Scientist: The target is a DUF3842 family protein from Coprobacillaceae: MVAMIKNEILVIDGQGGGLGKSIIETIKKHFPDCFIIGVGTNATATSSLKKGGADAIATGENAVVYNAKKASIIIGPIGIAFANSMYGEISPMMAYAVNESEAVKYFIPMAQSKAKIVGVKNQTMNDYLNDLIDLLK

The starting design is a 77-residue minibinder: MKVYDVSAEEMEAAIEENEVLSIPIVEINGRRAIMARLKDPDGNIFVLLDFFDGEIVVVDRDASIEEIDFALRRRNS

Co-folded model of the target and the binder:
């Protein structure tokens, strides 16, 4: 039995929820007994988090604020820590709550401009997810 | 020290393309902001301020809160 899996994990995402879905799928593959709360900034993101295997889901600003106060670990795209990111889907209150939380934070840096570097490969999503799993162990 | 106004999209690019060293919440002249210290690929440190009222600025060096406050007041005067 591994004690490091006891903590409640909060995954937050916006827009289409694709990264959040991948995060949850990867965590559940390696830590199938962990409990994951998925909170989307919008219904589409929340649906993706549920499809990824979240044990509980919620949507919206208050859900982010409420659950960020209670989480042991917060995971998501780095934009969840910055006000007005994701084309405004991350409100100042959401960003504040994420940053003020006592949870350990693991942010995935996904660059919107990665297509501008033709012929040079950035770290892939799978690489980030593998690094995340190592940090959770 | 130069202070640049940036969009939320430019902020997002900056935080994704540079190493984020810290992101404390600070207060500057009564305004709260996320103060990100960023390290570019050349190792230079610069600062991004994401104010909760919607203003976002980049400072081209590792400036203190006092230095930033002074620069912002001068720019707006």
């Amino acid at each position: 039995m591994v004690a490091m899996i006891k903590n409640e994990i909060l995954v937050i995402d916006g827009q289409g929820g694709g990264l959040g879905k991948s995060i949850i799928e990867t965590i559940k593959k390696h830590f199938p007994d962990c409990f994951i709360i998925g909170v989307g900034t919008n219904a589409t993101a929340t649906s993706s988090l549920k499809k990824g295997g979240a044990d509980a889901i919620a949507t919206g600003e208050n859900a982010v604020v409420y659950n960020a106060k209670k989480a042991s670990i917060i995971i998501g795209p780095i934009g969840i820590a910055f006000a007005n990111s994701m084309y405004g889907e991350i409100s100042p209150m959401m960003a504040y709550a994420v940053n003020e939380s006592e949870a350990v934070k693991y942010f995935i840096p996904m660059a919107q401009s990665k297509a501008k570097i033709v012929g040079v490969k950035n770290q892939t999503m799978n690489d980030y997810l593998n690094d995340l799993i190592d940090l959770l162990k | 020290m130069k202070v640049y106004d940036v969009s939320a999209e430019e902020m997002e690019a900056a935080i994704e393309e540079n190493e984020v060293l810290s992101i404390p919440i600070v207060e500057i002249n009564g305004r709260r902001a996320i103060m990100a210290r960023l390290k570019d690929p050349d190792g230079n440190i610069f600062v991004l301020l994401d104010f909760f009222d919607g203003e976002i600025v980049v400072v081209d060096r590792d400036a203190s809160i006092e230095e930033i406050d002074f620069a912002l007041r001068r720019r707006n005067s």

How does it sit?

Colleague: All structures and binding effects here are computed, not measured. The binder's Met11, Ile15, Ile23, Ile34 and Ala36 gather around target Phe82. Binder Asp50 hydrogen-bonds to the backbone of target Ala83, and binder Glu12 to that of target Met86. The binder's Ile25 and Phe52 lie against the target helix carrying Tyr96.

Scientist: Take that as the parent, replaced whenever a mutant improves on it. Is D50I likely to gain or lose affinity?

Colleague: It is predicted to lose a great deal. Asp50, on the binder's fourth strand, touches target Phe82 and bonds to Ala83. Isoleucine's side chain cannot hydrogen-bond, which may be why the mutant has no reliable placement.

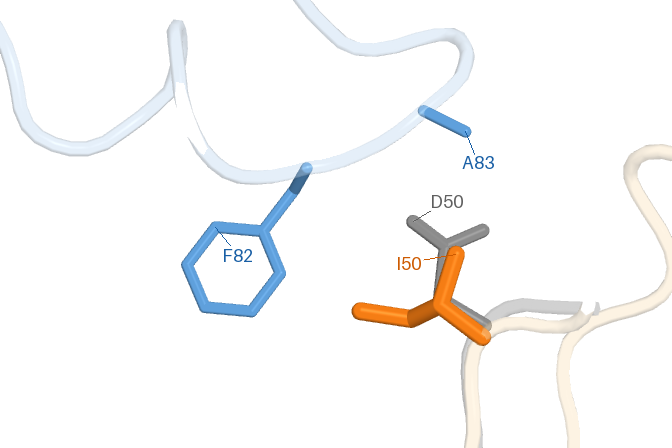
D50I beside target Phe82 and Ala83, with the old side chain gray, the new one orange and target residues blue. In every panel, a dashed line is a polar contact in that particular model; the discussion ignores those that don't recur across predictions.

Scientist: How do I15R, I25L and D50L together affect binding?

Colleague: Predicted binding drops sharply, and no convincing complex emerges. Arginine brings charge to where binder Ile15 meets the target's hydrophobic Ile78 and Phe82. Leu25 reshapes a contact with the target helix, and Leu50 removes a polar group. Any of these could contribute.

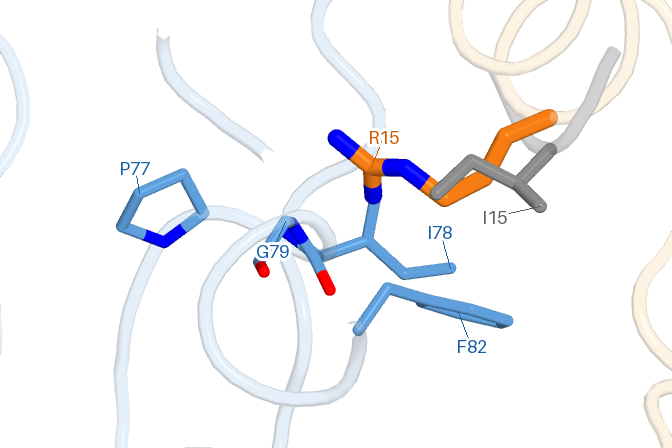
I15R, overlaid on the parent's pose, near target Ile78, Gly79 and Phe82.

Scientist: Which binds more tightly, the parent or a mutant with E16N, I34V and D50N?

Colleague: The mutant, by a wide predicted margin, so it becomes the parent. On the first helix, Asn16 keeps glutamate's contact with target Met110 and adds a hydrogen bond to its backbone. The smaller Val34 still meets target Phe82, Asn50 preserves the bond to target Ala83, and binder Phe52 now reaches target Ala95. No single change can take the credit.

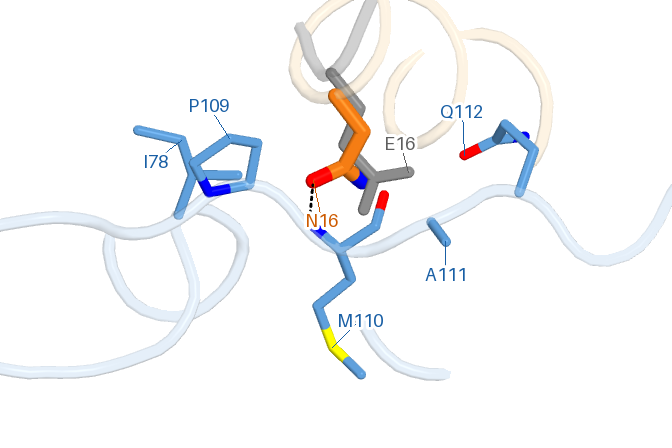
E16N near target Pro109, Met110, Ala111 and Gln112.

Scientist: Would V20L with L48I gain or lose affinity?

Colleague: Neither is expected, so the parent stays. On the second strand, Leu20 rests against target Ile78 just as valine does, while Ile48 gives up only leucine's glancing contact with target Phe82. Hydrophobic coverage seems largely preserved.

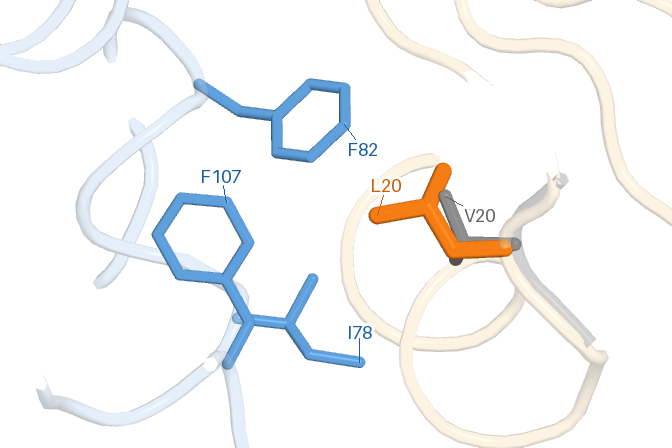
V20L with target Ile78, Phe82 and Phe107.

Scientist: What is the effect of A13S with E17D?

Colleague: Binding is predicted to be unchanged. Both lie on the first helix, where neither alanine nor serine at 13 steadily meets the target. Asp17 only grazes target Gln112, as glutamate does, along with Ala111.

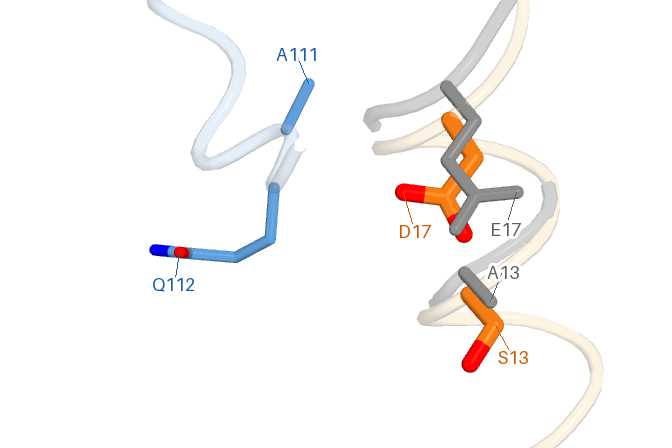
E17D and A13S near target Ala111 and Gln112.

Scientist: How does A36G compare with the parent?

Colleague: They look equivalent in the predictions. Removing this methyl group from the third strand loses a contact with target Phe82, but binder Leu48 settles against that ring and may compensate.

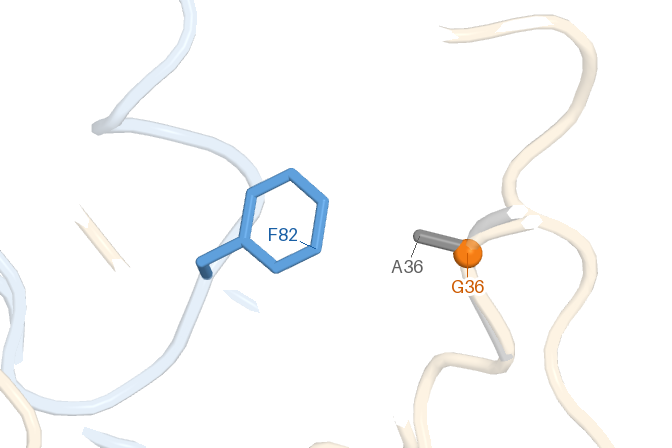
A36G beside target Phe82.

Scientist: Is I25H predicted to gain or lose affinity?

Colleague: Its predicted affinity falls. Ile25, on the second strand, lies across target Tyr96, Asn99 and Glu100. Histidine keeps Asn99 and hydrogen-bonds to Glu100 but leaves Tyr96. Binder Arg32 also gains a salt bridge to target Glu100, so the added polar contacts apparently fail to replace isoleucine's nonpolar packing.

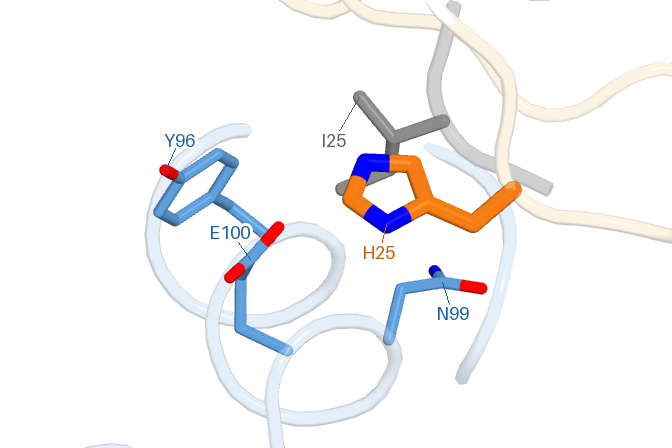
I25H with target Tyr96, Asn99 and Glu100.

Scientist: How would you classify N16Q?

Colleague: Predicted binding is unchanged. The longer glutamine contacts target Met110 and Ala111 without asparagine's backbone hydrogen bond, and binder Ile25 slips off target Tyr96. Neither lost contact therefore seems indispensable.

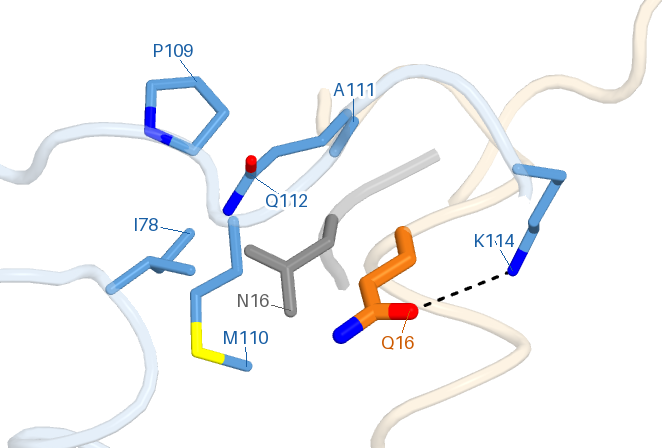
N16Q near target Pro109, Met110, Ala111 and Gln112.

Scientist: Which holds tighter, the parent or the mutant with E9K, E17D and N50D?

Colleague: Neither, as modelled. Lys9 largely withdraws from target Tyr87, while Asp17 engages target Gln112 and Ile117, and several other contacts come and go. Asp50 keeps the bond to target Ala83, suggesting that either small polar residue can serve there.

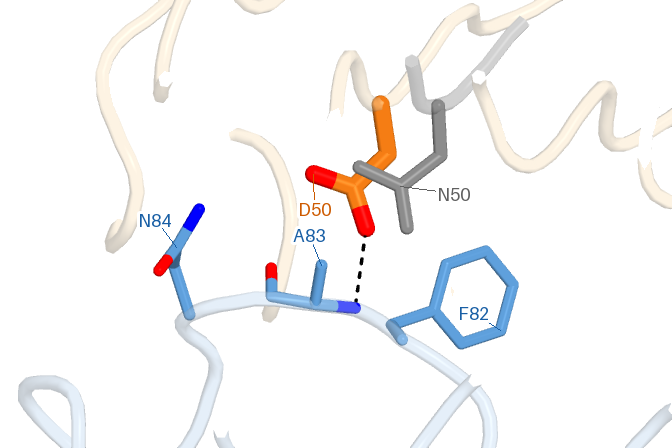
N50D beside target Phe82, Ala83 and Asn84.

Scientist: Should M11L gain or lose affinity?

Colleague: It is expected to lose affinity. Both side chains reach target Phe82 from the first helix, so the contacts alone don't explain it. Perhaps flexible, unbranched methionine fits the ring better.

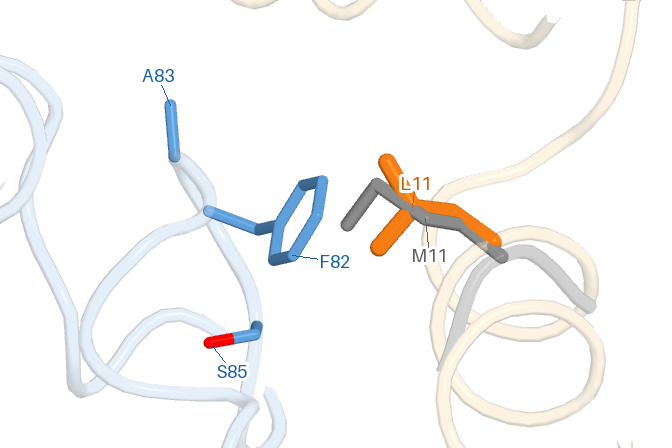
M11L with target Phe82, Ala83 and Ser85.

Scientist: What does E17D do on its own?

Colleague: It leaves computed binding unchanged. The side chain shortens but keeps its charge, and either version only brushes target Gln112.

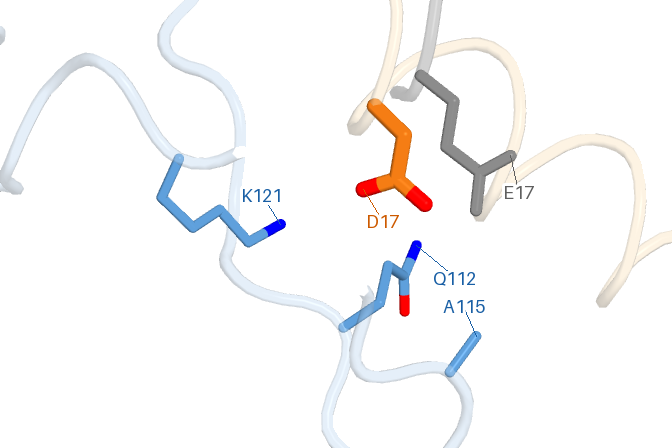
E17D near target Gln112, Ala115 and Lys121.

Scientist: How does a mutant with A8H, R32W and N50V compare with the parent?

Colleague: The parent is predicted to bind far more tightly, and the mutant cannot be placed with confidence. Histidine adds bulk where binder Ala8 meets target Asn84, and tryptophan replaces an arginine that hydrogen-bonds to target Tyr96. Valine cannot make asparagine's bond to target Ala83. That echoes D50I, although these three effects can't be separated.

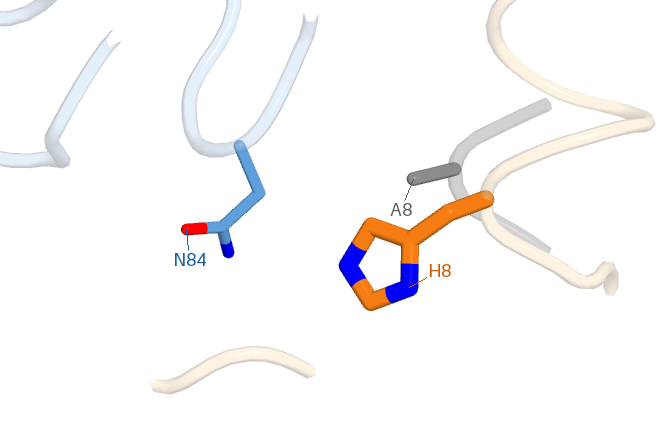
A8H beside target Asn84.

Scientist: Are E9W, I15V and G54S together likely to add or cost affinity?

Colleague: They are expected to cost affinity. Trp9 still meets target Tyr87, Val15 still meets target Ile78 and Phe82, and Ser54 turns a faint contact with target Asn84 into a hydrogen bond. The contacts give no clear cause, though valine may fill isoleucine's space less well.

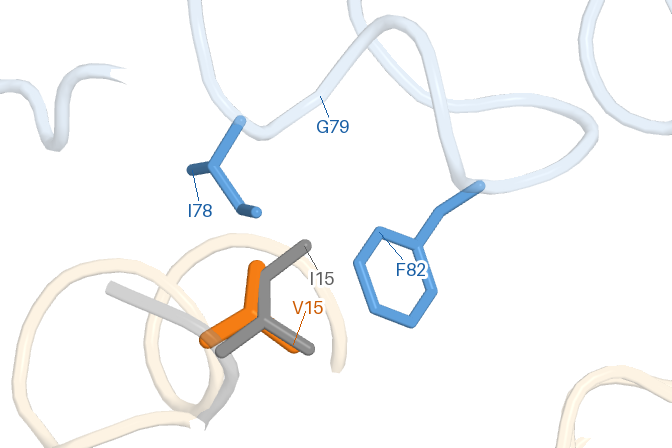
I15V with target Ile78, Gly79 and Phe82.

Scientist: Does N50F increase binding, decrease it or leave it alone?

Colleague: A large decrease is predicted, with no dependable binding pose. Phenylalanine lacks the amide that bonds to the backbone of target Ala83, and its ring may crowd that loop.

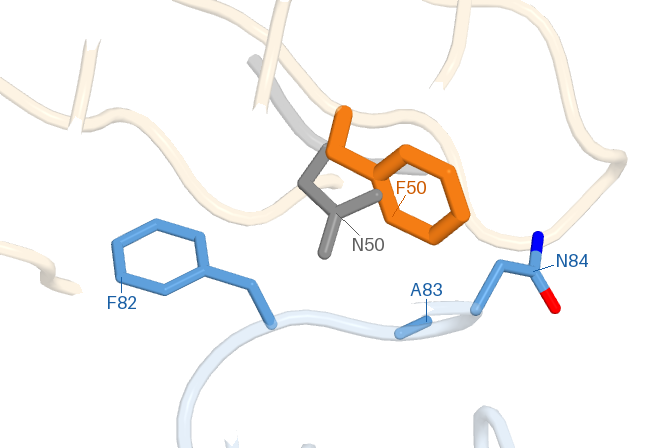
N50F beside target Phe82, Ala83 and Asn84.

Scientist: And N50Y against the parent?

Colleague: The parent is expected to bind much more tightly, and the mutant's placement is again uncertain. Tyrosine can hydrogen-bond, but its hydroxyl probably sits too far out to replace asparagine at target Ala83.

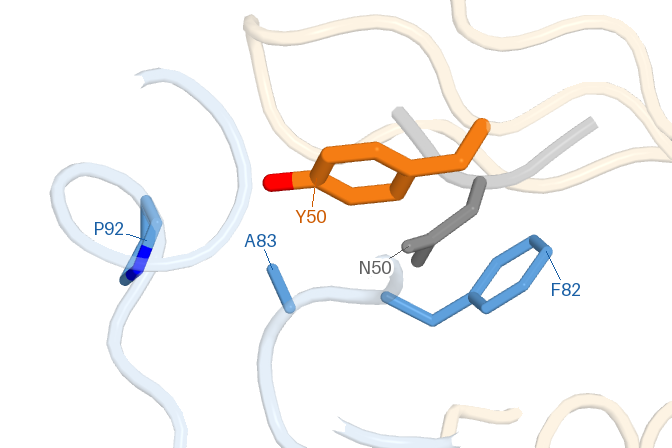
N50Y near target Phe82, Ala83 and Pro92.

Scientist: Would M11I with E17Q gain or lose affinity?

Colleague: A heavy loss is predicted. Ile11 still touches target Phe82 and Gln17 still skims target Gln112, so no missing contact accounts for it. Given M11L and the tolerance of E17D, branching at binder position 11 is the likelier cause.

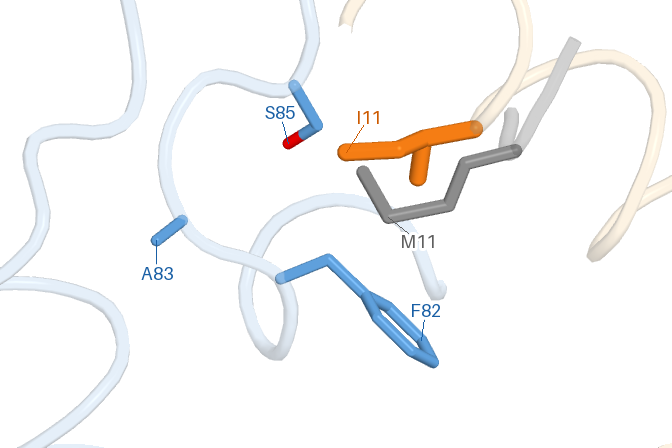
M11I with target Phe82, Ala83 and Ser85.

Scientist: How do E9R and A13L affect binding?

Colleague: It is unchanged in the predictions. Arg9 lies against target Tyr87 despite the reversed charge, and Leu13, like alanine, finds no lasting partner. Binder Met11 picks up target Ser85, while binder Ala8 loses target Asn84.

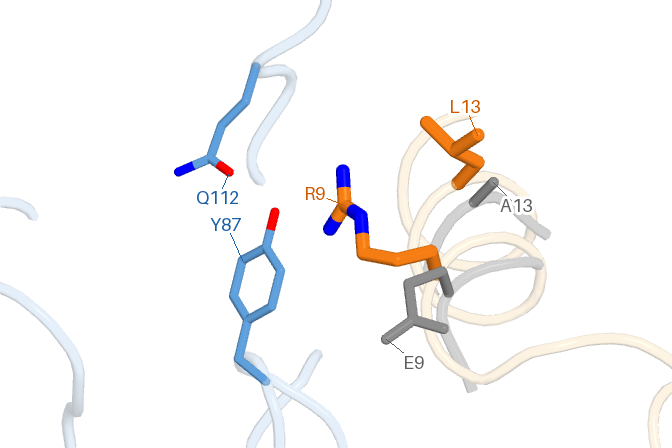
E9R and A13L near target Tyr87 and Gln112.

Scientist: Which binds more tightly, E12D with A13V or the parent?

Colleague: The mutant is predicted to, and both changes carry forward. On the first helix, the shorter Asp12 keeps the bond to target Met86 and adds one to target Ser85. Val13 just reaches target Gln112. Binder Met11 and Asn16 also gain contacts with target Ser85 and Gln112, respectively. The extra hydrogen bond is a plausible reason, but valine may contribute.

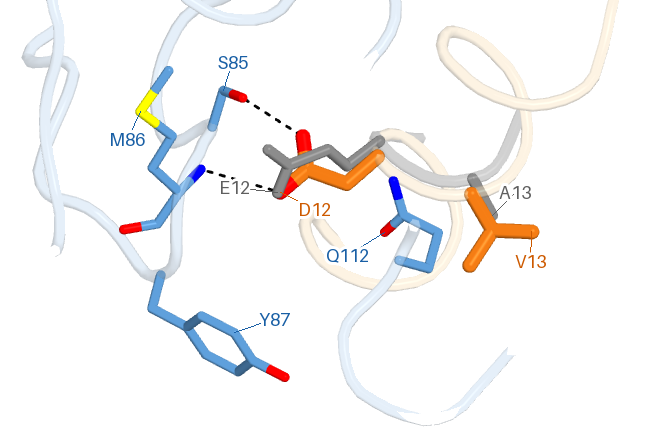
E12D and A13V with target Ser85, Met86, Tyr87 and Gln112.

Scientist: Is P24R likely to gain or lose affinity against this new parent?

Colleague: It is predicted to gain, so it is kept. Neither proline nor arginine here steadily contacts the target, although binder Phe52 gains target Ala83. The effect may be indirect: replacing proline restores a backbone NH and could let the second strand sit more naturally.

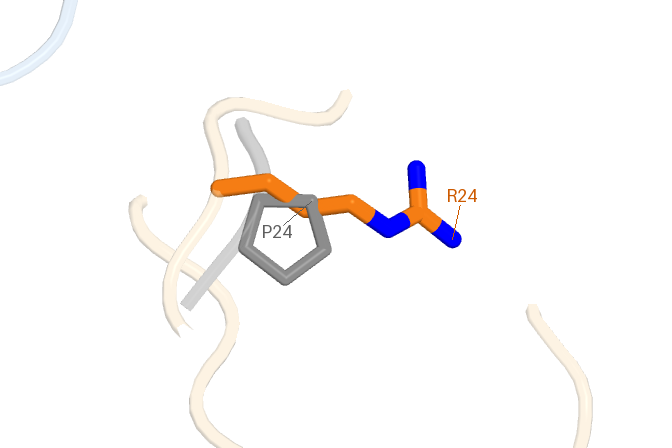
P24R, with no target residue close enough to be drawn.

Scientist: Which design comes out best overall?

Colleague: The one carrying E12D, A13V, E16N, P24R, I34V and D50N. Its interface is confidently modelled, and it is predicted to bind far better than the start. Its sequence is: MKVYDVSAEEMDVAINENEVLSIRIVEINGRRAVMARLKDPDGNIFVLLNFFDGEIVVVDRDASIEEIDFALRRRNS

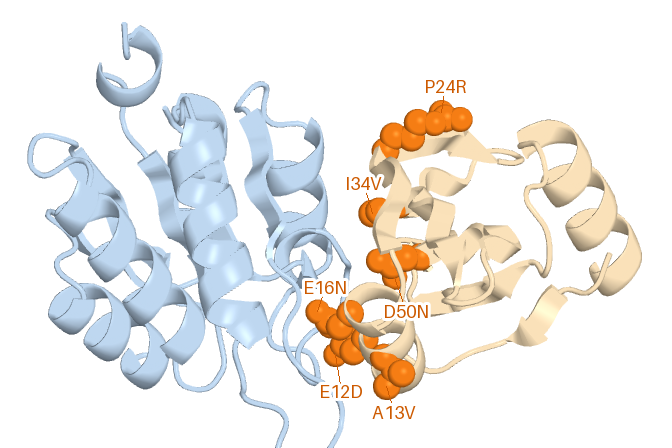
The final complex, with the target pale blue, the binder pale orange and side chains that differ from the start as orange spheres.

Scientist: So what does this target want from a binder?

Colleague: The predictions favor a hydrophobic cradle for target Phe82 and Ile78, built from binder Met11, Ile15, Val20, Ile23, Val34, Ala36 and Leu48. Methionine is preferred at 11, while 20, 36 and 48 accept modest changes. Along the target's Tyr96 helix, the best design keeps Ile25, Arg32 and Phe52.

They also favor short polar side chains facing the target's loops: asparagine or aspartate at binder position 50 for target Ala83, Asp12 for target Ser85 and Met86, and Asn16 for target Met110, where glutamine also serves. Asp12 and Asn16 each arrive with other changes, so their individual value is less certain. Binder positions 9, 13 and 17 tolerate variety, and arginine is preferred to proline at 24.

On these predictions, avoid aliphatic or aromatic side chains at 50, branched ones at 11 and histidine at 25, and be wary of shrinking or charging Ile15.